How Mutations Shaped an Antibody Interface with an Archaeal SCP2 Domain

The target was an SCP2 domain-containing protein from a Euryarchaeota archaeon, and the sequence used may represent only one domain of it.

Target sequence: MGSIADLLDELCPEIEAQLKPNLHGIFGGVIRGYLPQAWAFKTETETVTLDVNTEGSVSLRSGGSPNPDVLVKGSFDALSAALSIRNPTNVPAGSIKATPLTSKGNMAFQFLRNRFGL

The binder was a 233-residue antibody Fv, made of the variable domains of a heavy chain (HC) and a light chain (LC).

Starting design: VH: EVQLVESGGSVVQPGRALRLSCAASGITISSYYIYWVRQAPGKGLEWLGVIRAGDGKTYYADSVKGRFTISRDNSKNTLYLQMNSLRIEDTAVYYCAKTPPPDSGSPFGIDVWGQGTTVTVSS VL: QSVLTQPRSVSGSPGQSVTISCTGTSSDVGGFNFVSWYQQHPGKAPKFMIYDVSKRASGVPDRFSGSKSGNTASLIISGLQAEDEADYYCSSYNSNTASVFGGGTQLTVL

The two are predicted to dock like this:
């Protein structure tokens, strides 16, 4: 079976494509103020960190971050459904817990979660 | 106390130009996103444009793009709205209004509004 | 761009609750958590009431609250008082136009 790293790797270009136009939009200066970001995704067996740099480029690294801005926890199945967006109606409320750990993480999560379907 | 005070509203003929001012006190205007919003008599609020904190880049609603220009004079702590080629449908109360600080975690609201200045375009 | 849809008017009696809806699209209300509500009394500038869907601005009584479901945001006013009689506007972040307003709702307190 696949891993959340593989799912996130497929999502990186899509997240970049949604994020970069907003960096050049009206509130781009505000959005840049909340970069860089480190988002740790954690399942029962795996932790992968999604990094967004100050230019809005998105990359992955295996393992956690010592100081993540957001921690996203869920089972592999819940995260796989949410991240693929294949069947959004199949993601039960509360099956994914996203916890902003820094103030910039909180603002970035509110903006990116809804805009990009995370 | 933060205040925004608009001025320069008057009665003008169609096709003419008018410049509105928005004088700020209690803040440094270059640190905030500042909007122009208008309200025609008996109508709702209409966003017209915004000037960005810091670099002062400007953005406009399609209804006024090419006719209206927002500018900022930081030494006078004053924002301007230059309105060219005025039309009867530009008749409104014009407000300047600001967002919370850009680093507040919640920058998209409009927390302080001026009292408004009235522009009437009539032949 | 698009105007957010609000009912033209709502009414309620003192002490009751009313709900004012604000319906947009997935490009604004549905896609973002940046809905604000403004109160405007006749002849006055709008007043900042609710931001980020559900957060009250400084000095706003807790009888004002906000929520969102799908493409619809709601302003809920409980314990209606005479001074609540005013026009209410929603607004939302929109990636194309920065901000859009609703058409406004006239609240009458009976």
């Amino acid at each position: 079976m696949g891993s959340i790293a593989d799912l996130l790797d497929e999502l990186c270009p899509e997240i970049e494509a949604q994020l970069k136009p907003n960096l050049h939009g009206i509130f781009g200066g505000v959005i840049r103020g909340y970069l860089p970001q480190a988002w740790a995704f954690k399942t029962e067996t795996e932790t992968v960190t999604l990094d967004v740099n100050t230019e809005g480029s998105v990359s992955l690294r295996s393992g956690g971050s010592p100081n993540p801005d957001v921690l996203v926890k869920g089972s592999f199945d819940a995260l796989s459904a949410a991240l693929s967006i294949r069947n959004p109606t199949n993601v039960p409320a509360g099956s994914i817990k996203a916890t902003p750990l820094t103030s910039k993480g909180n603002m970035a999560f509110q903006f990116l979660r809804n805009r990009f379907g995370l | 106390e933060v205040q925004l005070v608009e001025s320069g509203g008057s009665v003008v003929q169609p096709g003419r130009a008018l410049r509105l001012s928005c004088a700020a006190s209690g803040i440094t205007i270059s640190s905030y996103y500042i909007y122009w919003v208008r309200q025609a008599p008996g109508k709702g609020l209409e966003w017209l444009g915004v000037i960005r904190a810091g670099d002062g880049k400007t953005y406009y609603a399609d209804s006024v793009k090419g006719r209206f220009t927002i500018s900022r004079d930081n030494s006078k702590n004053t924002l301007y709205l230059q309105m060219n080629s005025l039309r009867i449908e530009d008749t409104a109360v014009y407000y300047c209004a600001k967002t919370p600080p850009p680093d507040s975690g919640s920058p998209f609201g409009i927390d302080v509004w001026g009292q408004g200045t009235t522009v009437t375009v009539s032949s | 761009q698009s105007v957010l849809t609000q009912p033209r008017s709502v009414s309620g009696s003192p002490g009751q609750s009313v709900t004012i809806s604000c319906t947009g699209t997935s490009s604004d209300v549905g896609g973002f958590n940046f809905v604000s509500w403004y109160q405007q009394h006749p002849g006055k500038a709008p007043k900042f009431m609710i931001y980020d869907v559900s957060k009250r601005a400084s000095g706003v009584p807790d009888r004002f609250s906000g929520s969102k479901s799908g493409n619809t945001a709601s302003l809920i006013i409980s314990g209606l008082q005479a001074e609540d009689e005013a026009d209410y506007y929603c607004s939302s972040y929109n990636s194309n136009t920065a901000s859009v307003f609703g058409g406004g709702t006239q609240l009458t307190v009976l």

The site on the target combined a hydrophobic patch, formed by loop residues Ile26 and Phe27 and helical residues Val30 and Phe111, with polar helical residues including Gln18, Asn22, Gln110, Arg113, Asn114 and Arg115. Residues are numbered sequentially along each chain, not by an antibody convention, and those without an HC or LC label belong to the target.

All structures and binding changes described here were computed, not measured. Each mutant was made from, and compared with, the best design up to that point, called the working design.

Mutant 1. HC tyrosine 33, in CDR-H1, was changed to aspartate. The tyrosine had packed against target Ile26, Phe27 and Val30 and hydrogen-bonded to the Ile26 backbone. Modeling suggested that, upon this mutation, the binder lost affinity for the target. No reliable binding arrangement emerged, and the mutation was dropped. A short, charged side chain was probably a poor substitute for an aromatic ring on so hydrophobic a surface.

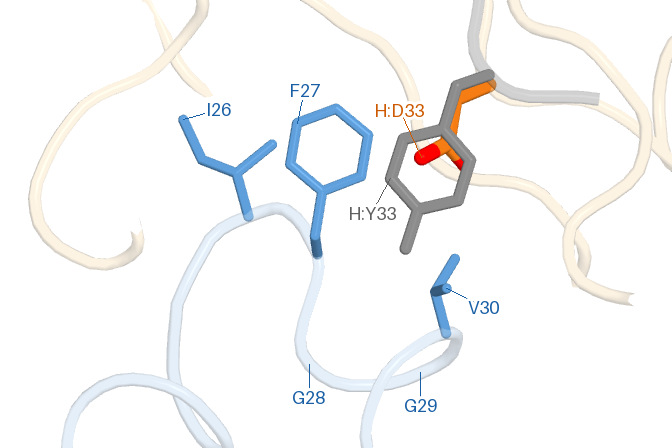
HC tyrosine 33 to aspartate, overlaid on the earlier design's pose near target Ile26, Phe27 and Val30, with the old side chain gray, the new one orange and target residues blue. Here and below, any dashes link polar atoms that lie close in one sampled model; the discussion ignores those that don't recur across predictions.

Mutant 2. HC arginine 52 (CDR-H2) was changed to asparagine, and HC phenylalanine 108 (CDR-H3) to tryptophan. The arginine had only grazed target Gly25, Ile26 and Gly28, while the phenylalanine had rested against Phe27 and Phe111. The pair was predicted to weaken binding and was discarded. The complex could not be modeled with confidence. The larger indole may have crowded the target's aromatic rings, although the loss of arginine could also have mattered.

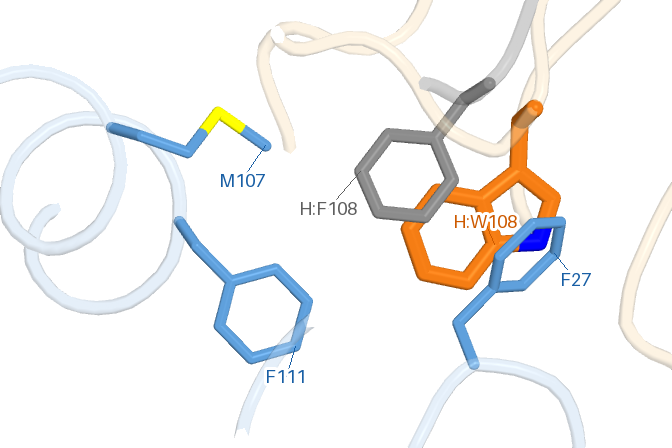
HC phenylalanine 108 to tryptophan, overlaid on the earlier design's pose near target Phe27, Met107 and Phe111.

Mutant 3. HC tyrosine 33 was changed to phenylalanine, and HC arginine 52 to aspartate. Both original residues had lain at the target's Ile26 loop, the tyrosine in much closer contact. This variant showed poorer predicted binding and was not kept. Its placement on the target was uncertain. Phenylalanine preserved the ring but lacked the hydroxyl for bonding to the loop backbone, and aspartate reversed a neighboring charge; either could have been responsible.

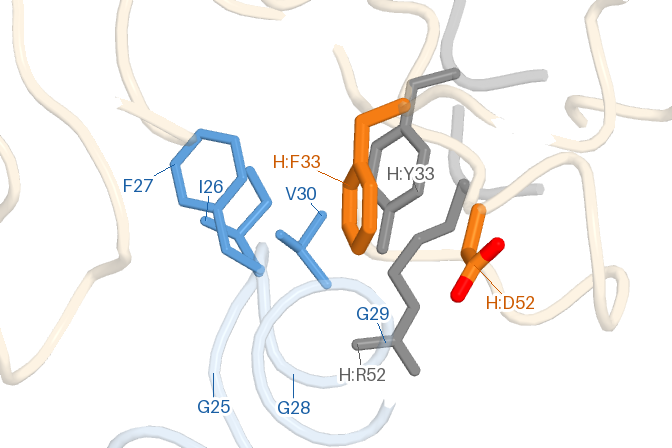
HC tyrosine 33 to phenylalanine and HC arginine 52 to aspartate, with target Gly25 through Val30.

Mutant 4. HC tyrosine 33 was changed to valine, HC serine 104 (CDR-H3) to threonine, and LC glycine 31 (CDR-L1) to arginine. The tyrosine had covered the Ile26 loop, the serine had made no steady contact, and the glycine had brushed target Asn114. Modeling indicated that the binder lost affinity, so the working design stood. No dependable complex was obtained. Valine offered neither the reach nor the hydroxyl of tyrosine, but its effect could not be separated from the others.

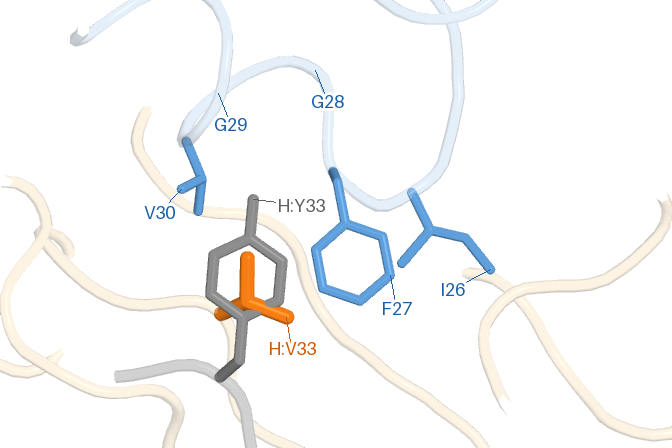
HC tyrosine 33 to valine, with target Ile26 through Val30.

Mutant 5. HC valine 50 (CDR-H2) was changed to leucine, HC phenylalanine 108 to serine, and LC tyrosine 93 (CDR-L3) to leucine. The valine had touched target Ile26. Both aromatic residues had packed against Phe27 and Phe111, and the tyrosine had also hydrogen-bonded to Asn22. These mutations were expected to weaken binding and were rejected. The model found no convincing way to seat the antibody, perhaps because the rings facing the target's phenylalanines had been removed together.

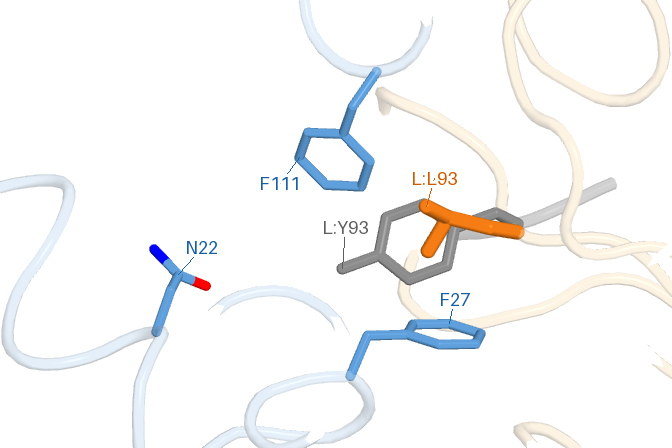
LC tyrosine 93 to leucine, with target Asn22, Phe27 and Phe111.

Mutant 6. LC phenylalanine 32, in CDR-L1, was changed to tyrosine. Its ring had lain against target Phe111 and Arg115. The variant showed better predicted binding and became the working design. The tyrosine no longer packed against Arg115, but it stayed on Phe111 and formed a hydrogen bond with Asn22. The added hydroxyl probably explained the gain, since it let one side chain serve both the hydrophobic patch and its polar border.

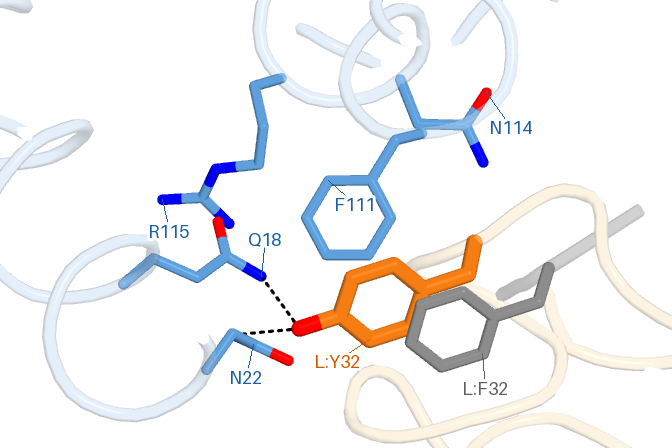
LC phenylalanine 32 to tyrosine, with target Gln18, Asn22, Phe111, Asn114 and Arg115.

Mutant 7. HC alanine 53, a CDR-H2 residue with no steady target contact, was changed to proline. Modeling suggested that the binder retained about the same affinity, and the working design was left as it was. Proline made no steady contact either, while HC Phe108 lost its packing against target Phe111. The loop apparently tolerated a more rigid residue here.

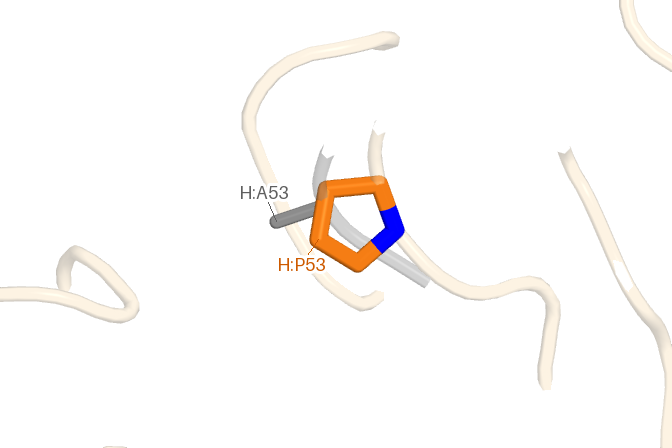
HC alanine 53 to proline, with no target residue near enough to be drawn.

Mutant 8. HC phenylalanine 108 was changed to arginine, and in CDR-L1, LC glycine 30 to serine and LC asparagine 33 to threonine. The phenylalanine had contacted target Phe27 and Phe111, the glycine backbone had hydrogen-bonded to Asn114, and the asparagine had leaned on Arg113. The combination was predicted to weaken binding greatly and was abandoned. No trustworthy pose resulted. Placing a charge in the hydrophobic patch was a plausible cause, as was disturbing the CDR-L1 loop.

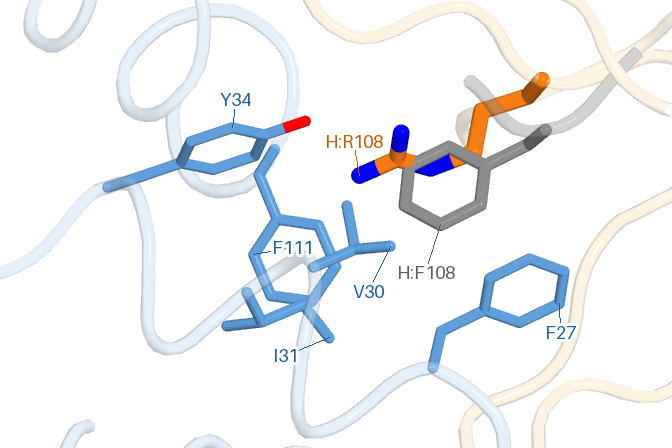
HC phenylalanine 108 to arginine, overlaid on the earlier design's pose near target Phe27, Val30, Ile31, Tyr34 and Phe111.

Mutant 9. HC tyrosine 35 (CDR-H1) was changed to arginine, and LC tyrosine 93 to glutamine. The first had lightly touched target Phe27; the second had packed against Asn22, Phe27 and Phe111 and hydrogen-bonded to Asn22. This variant showed much poorer predicted binding and was set aside. Its contacts could not be assigned reliably. Both mutations put strongly polar groups in place of rings near Phe27, which probably suited that residue poorly.

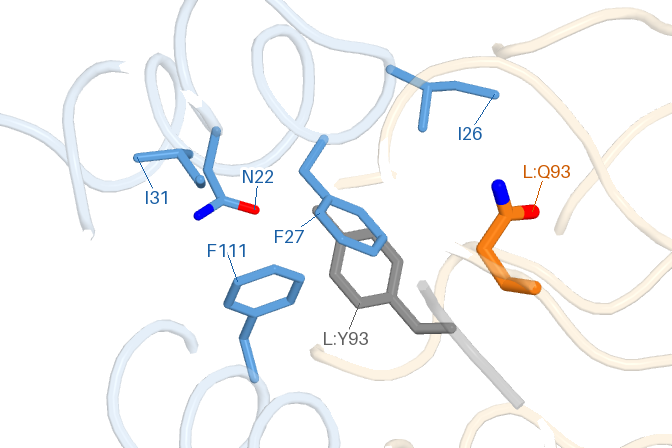
LC tyrosine 93 to glutamine, with target Asn22, Ile26, Phe27, Ile31 and Phe111.

Mutant 10. HC serine 104 was changed to aspartate, HC phenylalanine 108 to tyrosine, and LC serine 95 (CDR-L3) to asparagine. The HC serine had grazed target Met107, the phenylalanine had met Phe27 and Phe111, and the LC serine had packed against Asn22. Modeling suggested a large loss of affinity, and none of the mutations was kept. The binding arrangement was unresolved. A hydroxyl at HC position 108 may have lacked a partner in its nonpolar surroundings, though the other mutations could equally have contributed.

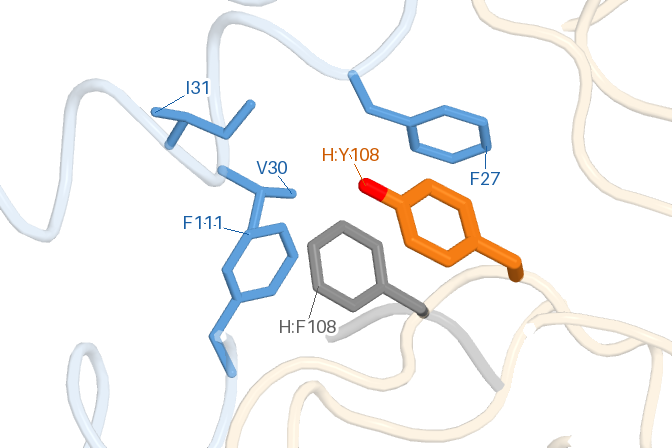
HC phenylalanine 108 to tyrosine, with target Phe27, Val30, Ile31 and Phe111.

Mutant 11. HC serine 31 (CDR-H1) was changed to asparagine, and LC serine 99 (CDR-L3) to threonine. Neither serine had made steady contact with the target. Together the mutations were predicted to strengthen binding, and both entered the working design. The new residues also stayed clear of the target, but HC Arg52 gained a hydrogen bond to the Ile26 backbone. The benefit was presumably indirect, perhaps through loop positioning, and could not be credited to either mutation alone.

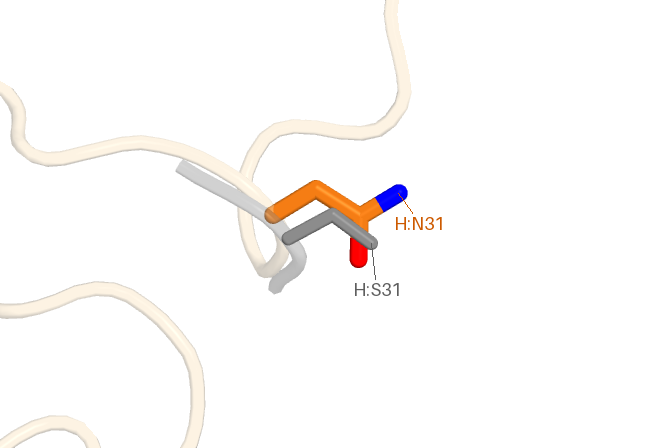
HC serine 31 to asparagine, with no target residue within drawing range.

Mutant 12. In CDR-H3, HC proline 102 was changed to leucine and HC proline 107 to phenylalanine, while LC tyrosine 32 was changed to asparagine. The first proline had skimmed target Val30 and the second had packed against it; the tyrosine had engaged Asn22 and Phe111. The variant showed far poorer predicted binding and was discarded. HC Leu102 packed against Val30, and HC Phe107 against Phe27 and Val30, but LC Asn32 merely brushed Asn114. HC Arg52 lost its hold on Ile26, and LC Asn33 its hydrogen bond to Asn114. The added hydrophobic contact apparently could not offset losing the tyrosine, the prolines' rigidity, or both.

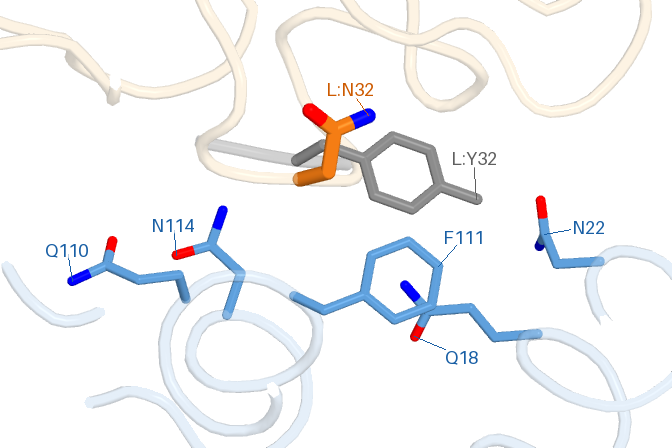
LC tyrosine 32 to asparagine, with target Gln18, Asn22, Gln110, Phe111 and Asn114.

Mutant 13. HC alanine 53 was changed to proline, HC aspartate 103 (CDR-H3) to serine, and LC asparagine 94 (CDR-L3) to serine. Only the aspartate had touched the target, lightly, at Met107. Modeling suggested that the binder gained affinity, and all three mutations were carried forward. HC Ser103 kept that light contact and the other two made no steady ones, while HC Tyr33 and HC Arg52 lost hydrogen bonds to the target's loop backbone. The contacts therefore did not explain the gain. Proline alone had been neutral in an earlier background, which hinted at the serines or the combination.

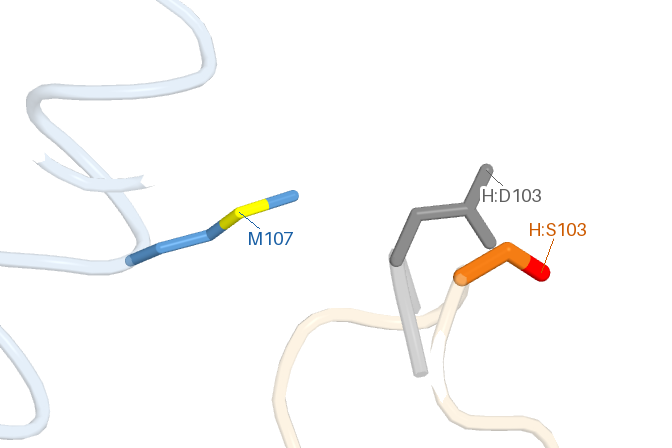
HC aspartate 103 to serine, with target Met107.

Mutant 14. LC glycine 30, whose backbone had hydrogen-bonded to target Asn114, was changed to asparagine. The mutation was predicted to weaken binding sharply and was rejected. The backbone bond survived, and HC Tyr33 even regained its bond to Ile26, so the contacts offered no explanation. One possibility was that CDR-L1 needed a backbone shape most easily adopted by glycine.

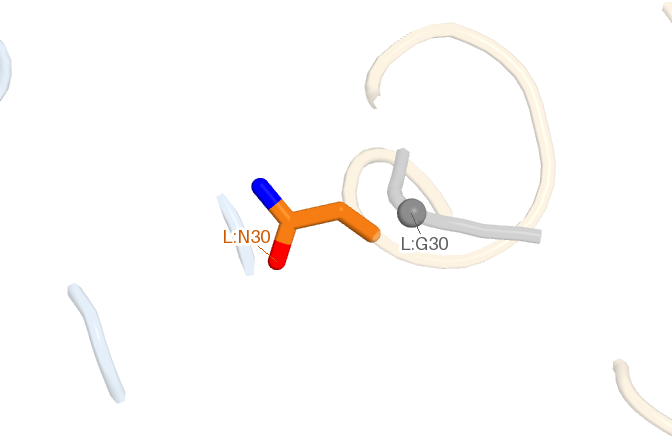
LC glycine 30 to asparagine, with no target residue close enough to be shown.

Mutant 15. HC tyrosine 59 (CDR-H2) was changed to leucine, and LC tyrosine 32 to tryptophan. The HC tyrosine had rested on target Ile26. The LC tyrosine had packed against Gln18 and Phe111 and hydrogen-bonded to Asn22 and, through its backbone, to Asn114. This variant showed much poorer predicted binding and was not adopted. HC Leu59 still met Ile26, and LC Trp32 packed against Gln18, Asn22 and Phe111 but lacked the tyrosine's hydrogen bonds. The HC gained contacts at Ile26, whereas HC Pro107 lost its packing on Phe27, LC Phe34 on Gln110, and LC Tyr93 on Phe111. The bulkier ring may have displaced its neighbors, although the leucine could not be excluded as a cause.

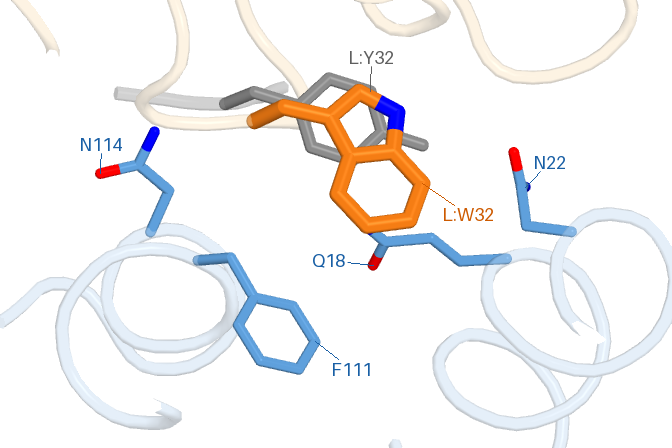
LC tyrosine 32 to tryptophan, with target Gln18, Asn22, Phe111 and Asn114.

Mutant 16. In CDR-H3, HC serine 104 was changed to histidine and HC glycine 105 to arginine. The serine had grazed target Met107, and the glycine backbone had hydrogen-bonded to Tyr34. Modeling indicated that the binder lost much of its affinity, and the pair was dropped. Neither new residue made steady contact. The larger side chains probably kept the loop from approaching Tyr34 closely.

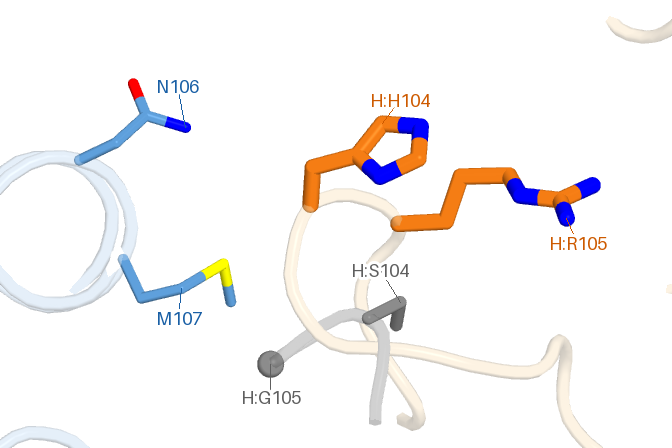
HC glycine 105 to arginine and HC serine 104 to histidine near target Asn106 and Met107, with the old binder overlaid on the new pose.

Mutant 17. LC tyrosine 93 was changed to glycine, and LC serine 95 to arginine. The tyrosine had bridged target Asn22, Phe27 and Phe111, while the serine had lightly touched Asn22. These mutations were predicted to weaken binding greatly and were not kept. The glycine made no steady contact, the arginine lay near the like-charged target Arg115, and the antibody shifted. HC Tyr33 and HC Arg52 found new bonds to the target backbone, but HC Tyr33 lost its packing on Phe27, HC Val50 its packing on Ile26, and HC Gly105 its bond to Tyr34. Lost aromatic packing and charge repulsion probably both contributed.

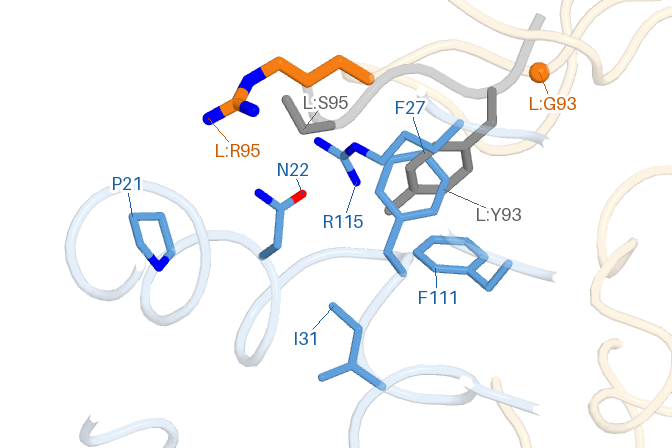
LC tyrosine 93 to glycine and LC serine 95 to arginine, with target Pro21, Asn22, Phe27, Ile31, Phe111 and Arg115.

The best design overall was mutant 13, which carried HC Asn31, Pro53 and Ser103 and LC Tyr32, Ser94 and Thr99. Its predicted binding was far better than that of the starting design, although confidence in the modeled interface was only moderate.

Final design: VH: EVQLVESGGSVVQPGRALRLSCAASGITISNYYIYWVRQAPGKGLEWLGVIRPGDGKTYYADSVKGRFTISRDNSKNTLYLQMNSLRIEDTAVYYCAKTPPPSSGSPFGIDVWGQGTTVTVSS VL: QSVLTQPRSVSGSPGQSVTISCTGTSSDVGGYNFVSWYQQHPGKAPKFMIYDVSKRASGVPDRFSGSKSGNTASLIISGLQAEDEADYYCSSYSSNTATVFGGGTQLTVL

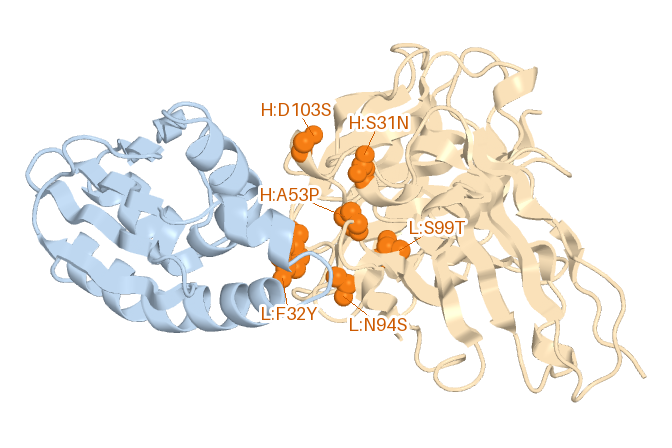
The whole final complex, with the target pale blue, the binder pale orange and side chains that differ from the start shown as orange spheres.

Taken together, the predictions favored a binder that covered the target's hydrophobic patch with closely fitting, uncharged side chains. HC Tyr33 lay over Ile26, Phe27 and Val30, supported by HC Val50 and HC Tyr59 at Ile26 and by HC Pro107, HC Phe108 and LC Ala98 at Phe27. Where the patch met its polar border, the predictions favored tyrosine: LC Tyr32 and LC Tyr93 each packed against Phe111 and hydrogen-bonded to Asn22. LC Asn33 and LC Phe34 engaged the helix bearing Gln110 to Asn114, while glycines at LC 30, LC 31 and HC 105 offered backbone hydrogen bonds to Asn114, Gln18 and Tyr34, respectively.

The predictions disfavored charges against the hydrophobic patch, positive charge near Arg115, side chains in place of those glycines, and replacement of HC Tyr33, HC Phe108, LC Tyr32 or LC Tyr93, even by other aromatic residues where these were tried. Most of those mutations were tested in combination, so the firmest single-position evidence favored tyrosine over phenylalanine at LC 32, tyrosine over aspartate at HC 33, and glycine over asparagine at LC 30. Beyond that, the predictions favored modest changes at the margins of the interface that left its aromatic core in place.